# Editing a minibinder against a DUF971 protein

A tyrosine on a surface loop stood out in this site, with several of the binder's aromatic side chains gathered around it. It belonged to the target, a DUF971 domain-containing protein from Trinickia, possibly represented here by a single domain. Nobody measured binding in this work: every structure and every effect came from a computer prediction.

Target sequence: METPQRIALNRTVRTLTVHWQDGRVDEFSDSTLRANCPCSACRRIRLQGGTIAIADEVAVFGIQPMGYGIQLVFSDGHSQGIYPWVYLDALAPRALVLQT

Starting minibinder, 85 residues: GEEVIPIKPFKLTPSMVRIYRRAAELLKTAGEKEMKKFIEDNEKEFKEFQGDKNYNWLMNNDDMIKQYLEGFVYSVGDELKKLAQ

Co-folded model of the target and the binder:
């Protein structure tokens, strides 16, 4: 399981940055994370072809590590999502990491 | 400024593979009470996996039990799939 070294939360610009063990850095806007919340309710909305109504200024207020990922608390009161590391890795626009 | 949260390294253990297999079955058939009992019955392993503080938080937030277990099964299952290739 690929684990980050650290997560950086910038509340001023509303981004969350994942610093992976291999040195890759992936930056997510808080709104992108909110729109892609993997909780059952948010998954259901997306599967039905809908969009999650998200304020432009939504921000991450809290982070709780859960071993395999992070639980996020958003400024809109939404806190039902736990984001696995594998999910964050799949969401990121990512440079190829060559394994040798 | 930025707030930096360090992440503890995680290593998949044989006991977690055993727990994964049972958890995957429970997600197909069980209610949330049964899922919570499963996590409680494997307290040592889940505390090793996520730490005592986060385990205690989870046990006091019943509405997060299913979401947590789904994420656990998703994550361990993906790692096992990669190792089998």
């Amino acid at each position: 399981m690929e684990t980050p070294q650290r997560i950086a939360l910038n509340r001023t610009v509303r981004t969350l940055t994942v610093h992976w063990q291999d040195g890759r850095v992936d930056e997510f806007s808080d709104s992108t994370l909110r729109a892609n919340c993997p909780c059952s309710a948010c998954r259901r909305i997306r599967l039905q072809g809908g969009t999650i109504a998200i304020a432009d200024e939504v921000a991450v207020f809290g982070i709780q590590p859960m071993g395999y990922g992070i639980q996020l608390v958003f400024s809109d009161g939404h806190s039902q999502g736990i984001y696995p590391w594998v999910y964050l890795d799949a969401l990121a626009p990512r440079a190829l990491v060559l394994q040798t | 400024g930025e707030e930096v949260i360090p992440i503890k390294p995680f290593k998949l253990t044989p006991s977690m593979v055993r727990i994964y297999r049972r958890a995957a079955e429970l997600l197909k058939t069980a209610g949330e009470k049964e899922m919570k009992k499963f996590i409680e019955d494997n307290e040592k392993e889940f505390k090793e996996f996520q730490g005592d503080k986060n385990y205690n938080w989870l046990m006091n937030n019943d509405d997060m039990i299913k979401q947590y277990l789904e994420g656990f099964v998703y994550s361990v299952g993906d790692e096992l799939k990669k190792l089998a290739q």

That tyrosine was target Tyr68. The binder's helices lay across it and the neighboring surface, while a short binder strand paired with the target strand running from Gln5 to Asn10. Both chains had a Tyr68 and an Ile7, so the owner is worth watching. Each round edited the best design so far, called the working design, and was judged against it.

## Round 1: G1A and P6A

G1A and P6A left predicted affinity about the same. Binder position 1, at the tip of the chain, only grazed target Leu9 and Arg11 as either glycine or alanine. Position 6, in the binder's strand, stayed just as loosely associated with target Gln5 and Arg6. The starting sequence remained the working design.

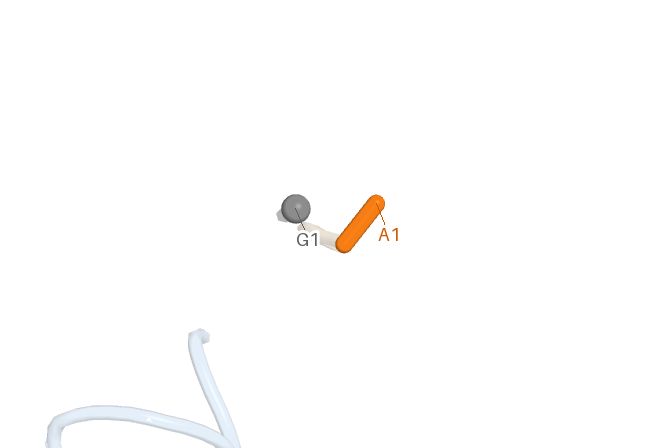
G1A, with the old residue in gray and the new in orange; target residues are blue in these close-ups, though none is near enough to appear here. These views use one predicted model apiece and draw its polar contacts as dashes; a bond that most other predictions lack is treated as absent in the text.

## Round 2: I5V and G71N

I5V with G71N produced a large predicted loss. Binder Val5 kept the backbone hydrogen bond to target Ile7. In the binder's fourth helix, Gly71 had only skimmed target Tyr68 and Pro84, whereas asparagine pressed against them. There may have been too little room for a side chain, although the smaller residue at position 5 could also have contributed. Neither edit was kept.

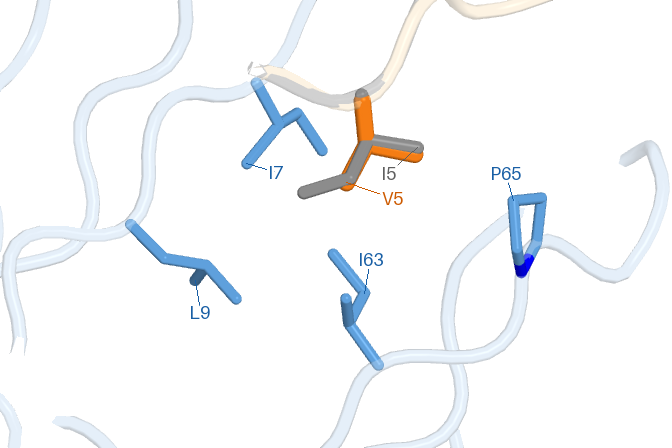
I5V beside target Ile7, Leu9, Ile63 and Pro65.

## Round 3: E3N and F72Y

With E3N and F72Y, predicted affinity increased. Binder Asn3 gave up the glutamate's salt bridge to target Arg11 but preserved the backbone hydrogen bond to target Leu9. Binder Tyr72 rested against target Tyr68, as the phenylalanine had.

Elsewhere, binder Ile5 gained packing against target Ile63, and binder Phe10 against target Thr3. The chain may have settled more snugly, but the edited residues' own contacts did not explain the gain. Both edits entered the working design.

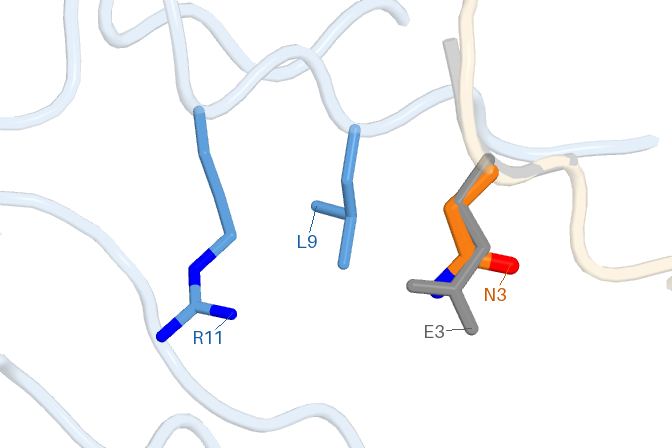
E3N with target Leu9 and Arg11.

## Round 4: I7P and G71Q

Combining I7P and G71Q made a far poorer predicted binder, which could not be placed reliably on the target. Binder Ile7 had nestled among target residues including Pro4, Pro65 and Trp85, while hydrogen bonding to the backbone of target Gln5. Proline lacks a backbone NH and restricts the chain, which could have disrupted that arrangement. Glutamine may also have crowded binder position 71, as suspected for asparagine. Both were discarded.

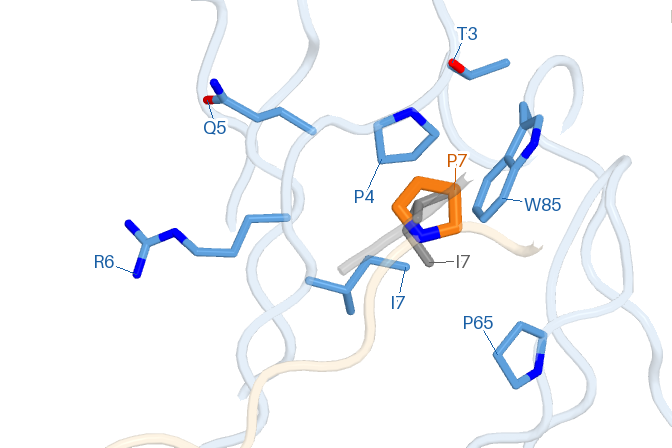
I7P among target residues including Pro4, Gln5, Pro65 and Trp85.

## Round 5: Y68R and E79Q

Predicted affinity decreased sharply with Y68R and E79Q, both in the fourth helix. Binder Tyr68 had packed against target Met66, Tyr68 and Ile82, with a backbone hydrogen bond to that tyrosine. Arginine, flexible and charged, merely brushed target Tyr68 and seemed a poor match for this largely nonpolar patch. Binder Gln79 also lost the glutamate's hydrogen bond and packing with target Met1, so either edit could have been responsible. The pair was dropped.

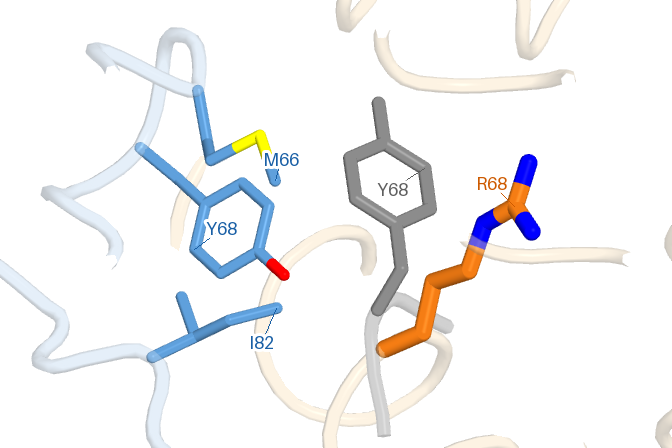
Y68R facing target Met66, Tyr68 and Ile82.

## Round 6: P6V and E70Q

P6V and E70Q made no appreciable difference to predicted binding. Binder Val6 stayed at the fringe of target Gln5 and Arg6. In the fourth helix, binder Glu70 had formed a salt bridge with target Arg43, which neutral glutamine reduced to a glancing contact. That charge pair appeared dispensable, and the working design stayed as it was.

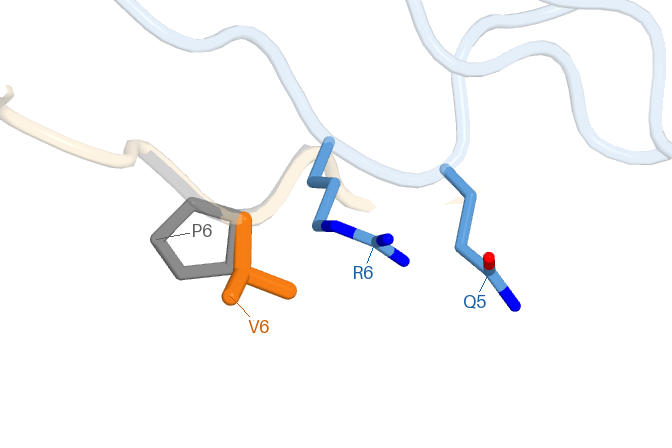
P6V next to target Gln5 and Arg6.

## Round 7: F49L and S75A

F49L plus S75A gave a comparable predicted binder. In the binder's second helix, Leu49 still met target Gly67 but no longer packed against target Tyr68. Binder Phe10 picked up contact with that tyrosine, perhaps compensating, and let go of target Thr3. Binder Ala75 touched target Tyr68 as serine had, suggesting little need for the hydroxyl. Neither edit was adopted.

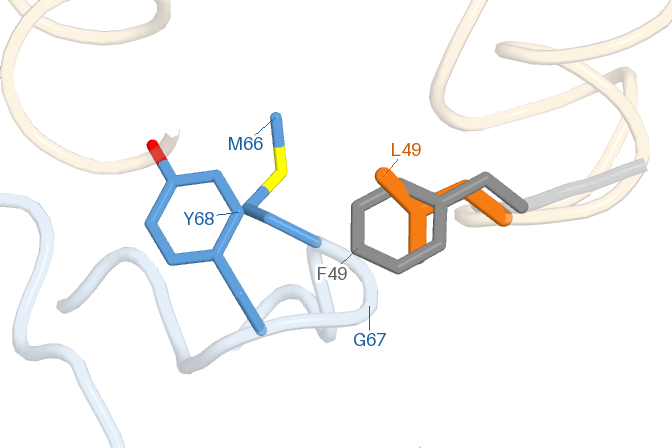
F49L beside target Met66, Gly67 and Tyr68.

## Round 8: F49L and E70Q

Pairing F49L with E70Q left predicted affinity essentially level. Binder position 49 again released target Tyr68 as binder Phe10 took it up, and binder Gln70 had no lasting contact with the target. For a second time, the salt bridge to target Arg43 disappeared without an evident net cost. The working design was unchanged.

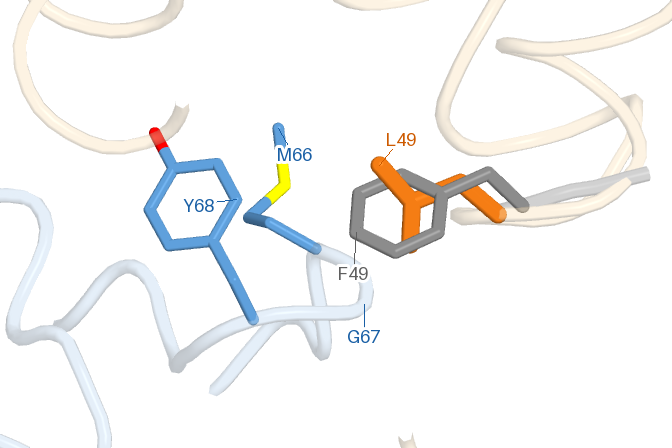
F49L and the target loop of Met66, Gly67 and Tyr68.

## Round 9: Y68M and D78K

Y68M and D78K brought a large predicted loss, and no trustworthy bound arrangement emerged. Methionine removed the binder ring that had lain against target Met66, Tyr68 and Ile82. Lysine reversed the charge of binder Asp78, which had sat against target Val86. A flexible nonpolar chain may have been a poor substitute for a flat ring, but there were no new contacts to confirm it. Both edits were rejected.

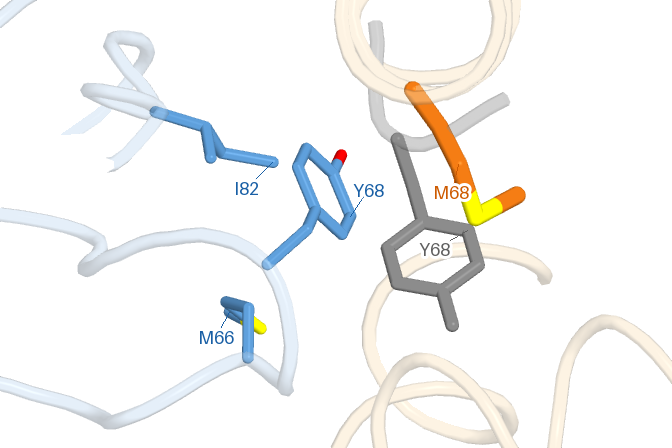
Y68M with target Met66, Tyr68 and Ile82.

## Round 10: I5T and F49L

Predicted binding held steady with I5T and F49L. Binder Thr5 retained the backbone hydrogen bond to target Ile7 and the packing against target Ile63, but lost its packing with target Leu9. Threonine branches near the backbone, like isoleucine, and generally suits strands. Binder Leu49 behaved as before, and neither edit was carried forward.

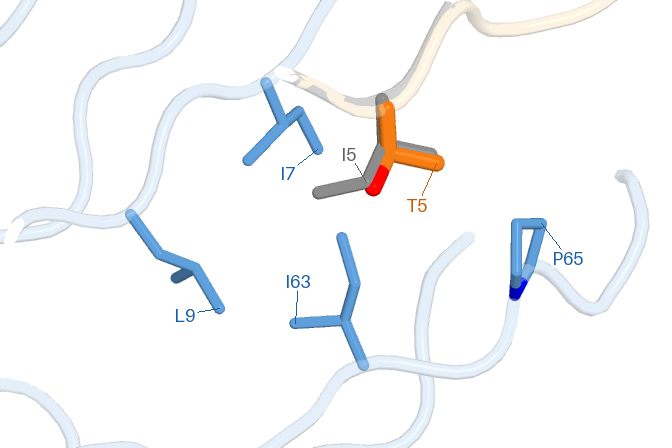
I5T near target Ile7, Leu9, Ile63 and Pro65.

## Round 11: I5Y and Y68L

The design carrying I5Y and Y68L was a much poorer predicted binder. Binder Tyr5 preserved the isoleucine's contacts with target Ile7, Leu9 and Ile63. Binder Leu68, however, lost the tyrosine's packing and backbone hydrogen bond, and hardly reached target Tyr68. The contacts pointed toward the missing ring, without ruling out a cost from extra bulk at position 5. The pair was set aside.

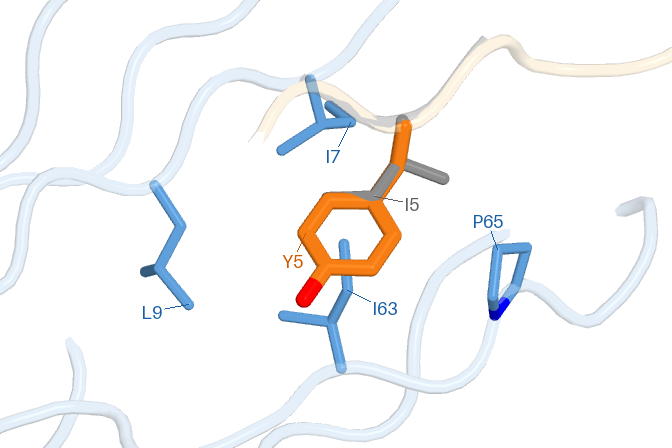
I5Y alongside target Ile7, Leu9, Ile63 and Pro65.

## Round 12: N54T and Y68F

N54T and Y68F yielded neither a predicted gain nor a loss. Binder Phe68 maintained packing with target Met66 and Tyr68, along with the backbone hydrogen bond, although it lost target Ile82. Set beside arginine, methionine and leucine, this suggested that the ring mattered more than its hydroxyl.

In the third helix, binder Thr54 still hydrogen bonded to the backbone of target Pro65, while its packing shifted from target Gln64 to Met66. The edits were not retained.

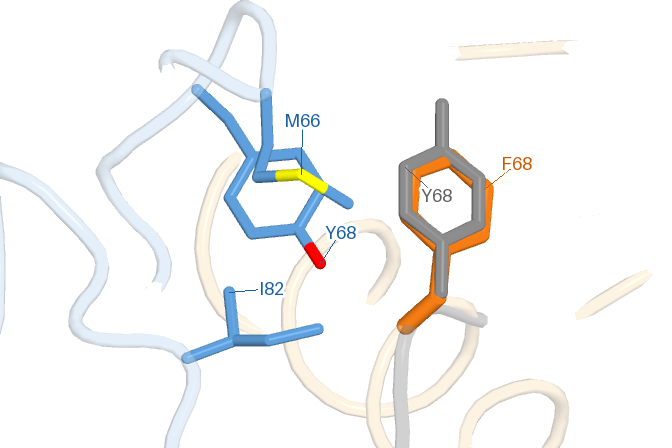
Y68F against target Met66, Tyr68 and Ile82.

## Round 13: E2N and E70P

After E2N and E70P, predicted affinity decreased steeply, and the binder's placement became uncertain. Binder Glu2 had only grazed target Leu9, and the salt bridge from binder Glu70 to target Arg43 had already seemed expendable. A plausible explanation was that proline distorted the fourth helix, close to binder Tyr68, though it was not tested alone. Neither edit survived.

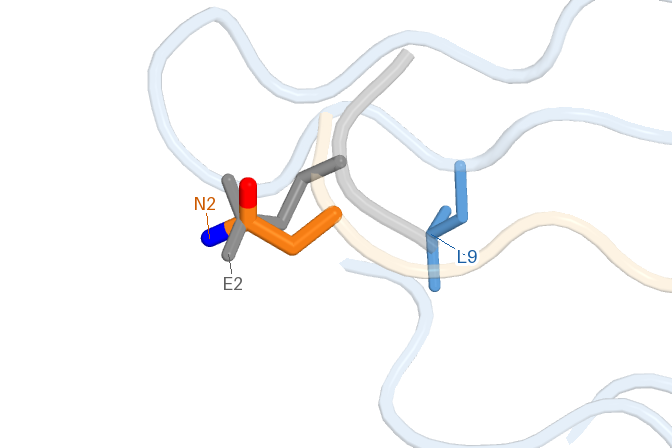
E2N near target Leu9.

## Round 14: I5V and Q50F

I5V and Q50F led to a large predicted loss. Binder Val5 kept its backbone pairing but stopped packing against target Leu9, a change tolerated with threonine. In the second helix, binder Gln50 had lain against target Met66, whereas phenylalanine met target Tyr68. Binder Asn54 also lost its packing with target Gln64, and binder Trp57 with target Met66.

The new ring may have displaced the third helix. Still, both rounds containing I5V fared badly, so valine could not be cleared. Both edits were dropped.

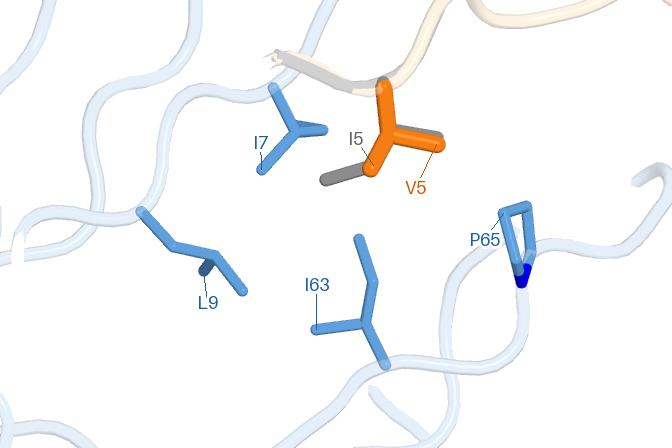
I5V with target Ile7, Leu9, Ile63 and Pro65.

## Round 15: F49L and Q67E

F49L together with Q67E made a better predicted binder. In the fourth helix, binder Gln67 had simply leaned on target Cys39. Glutamate kept that contact and added hydrogen bonds to the backbone and side chain of target Ser40. A carboxylate is well suited to accepting bonds from a backbone NH and a serine hydroxyl.

Binder Leu49 again ceded target Tyr68 to binder Phe10. Because earlier pairs containing F49L were neutral, Q67E seemed the likelier contributor, but the gain was shown only for the combination. Both joined the working design.

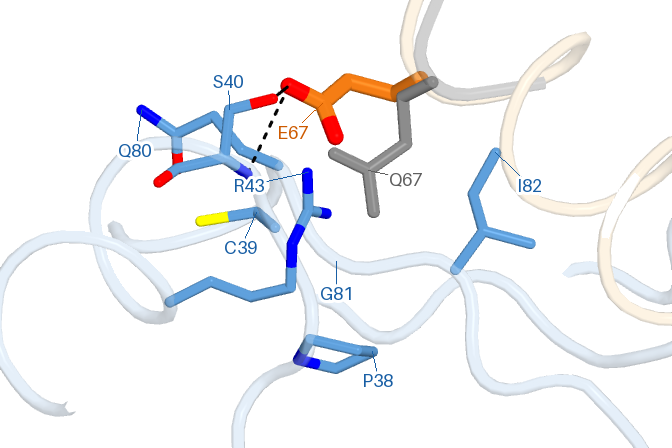
Q67E amid target residues including Cys39, Ser40, Arg43 and Ile82.

## Round 16: D78N and K82L

D78N and K82L scarcely altered predicted affinity. Near the end of the fourth helix, binder Asn78 sat against target Val86 just as aspartate had, so that contact apparently needed no charge. Binder position 82 traded a faint touch on target Val86 for one on target Met1. The working design stood.

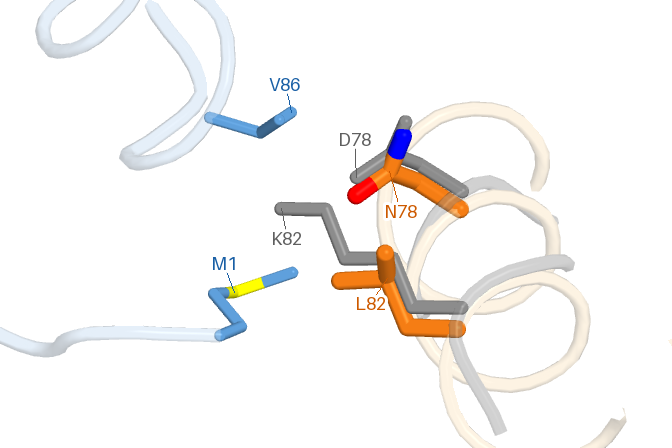
D78N and K82L with target Met1 and Val86.

## Round 17: E2Y and V4I

With E2Y and V4I, predicted binding was about the same. Binder Tyr2 added target Ala8 to the existing contact with target Asn10, and binder Ile4 stayed against target Arg6. Binder Gly1 also gained a backbone hydrogen bond to target Arg11. These extra contacts at the edge brought no clear benefit, and the edits were left out.

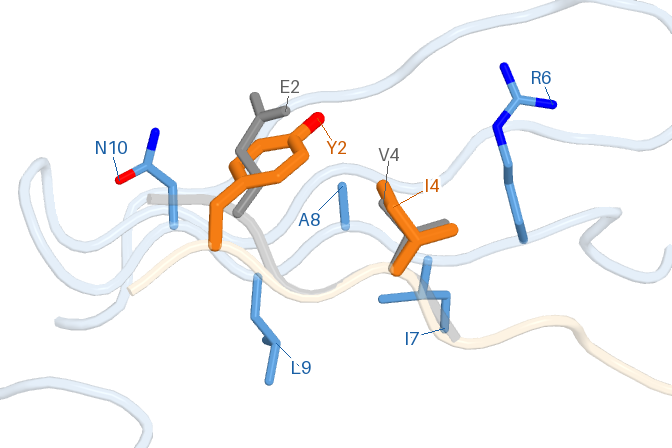
E2Y and V4I along the target strand from Arg6 to Asn10.

## The final design

The best design came from round 15. It carried E3N, F49L, Q67E and F72Y, had a confidently modelled interface, and was a far better predicted binder than the start.

Final sequence: GENVIPIKPFKLTPSMVRIYRRAAELLKTAGEKEMKKFIEDNEKEFKELQGDKNYNWLMNNDDMIKEYLEGYVYSVGDELKKLAQ

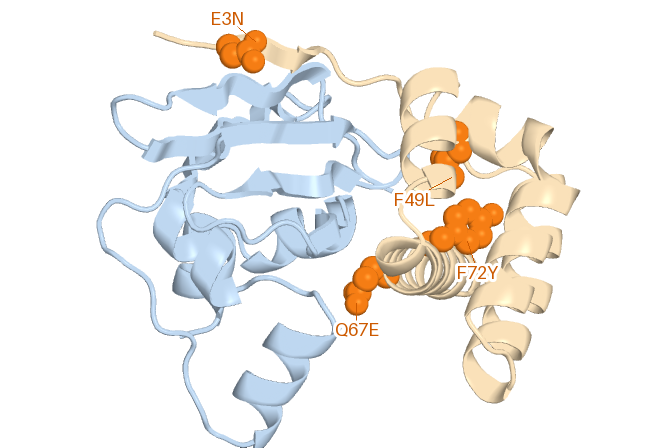
The final complex, with the target in pale blue, the binder in pale orange and the side chains changed by E3N, F49L, Q67E and F72Y as orange spheres.

## What this target wants from a binder

The predictions favored a binder that paired a strand with the target and laid a helix across the surface around target Tyr68. Since edits came in pairs, preferences at single positions remain inferences.

Along the strand and the loop after it, binder positions 3, 5 and 7 supplied backbone hydrogen bonds. Isoleucine at 5 and 7 added nonpolar packing against target Ile63, Pro65 and Trp85, with threonine tolerated at 5. Binder Gln50, Asn54 and Trp57 covered the target stretch from Gln64 to Met66.

On the binder's fourth helix, the predictions favored an aromatic ring at 68, either tyrosine or phenylalanine, and glycine at 71. Glutamate at 67, bonding to target Ser40, was favored in company with binder Leu49, as was tyrosine at 72 with binder Asn3. Salt bridges to target Arg11 and Arg43 appeared optional.

The predictions disfavored binders with a nonaromatic residue at 68, an amide side chain at 71, proline at 7 or 70, or phenylalanine at 50. Valine or tyrosine at 5, asparagine at 2, lysine at 78 and glutamine at 79 appeared only alongside those changes, and so also call for caution.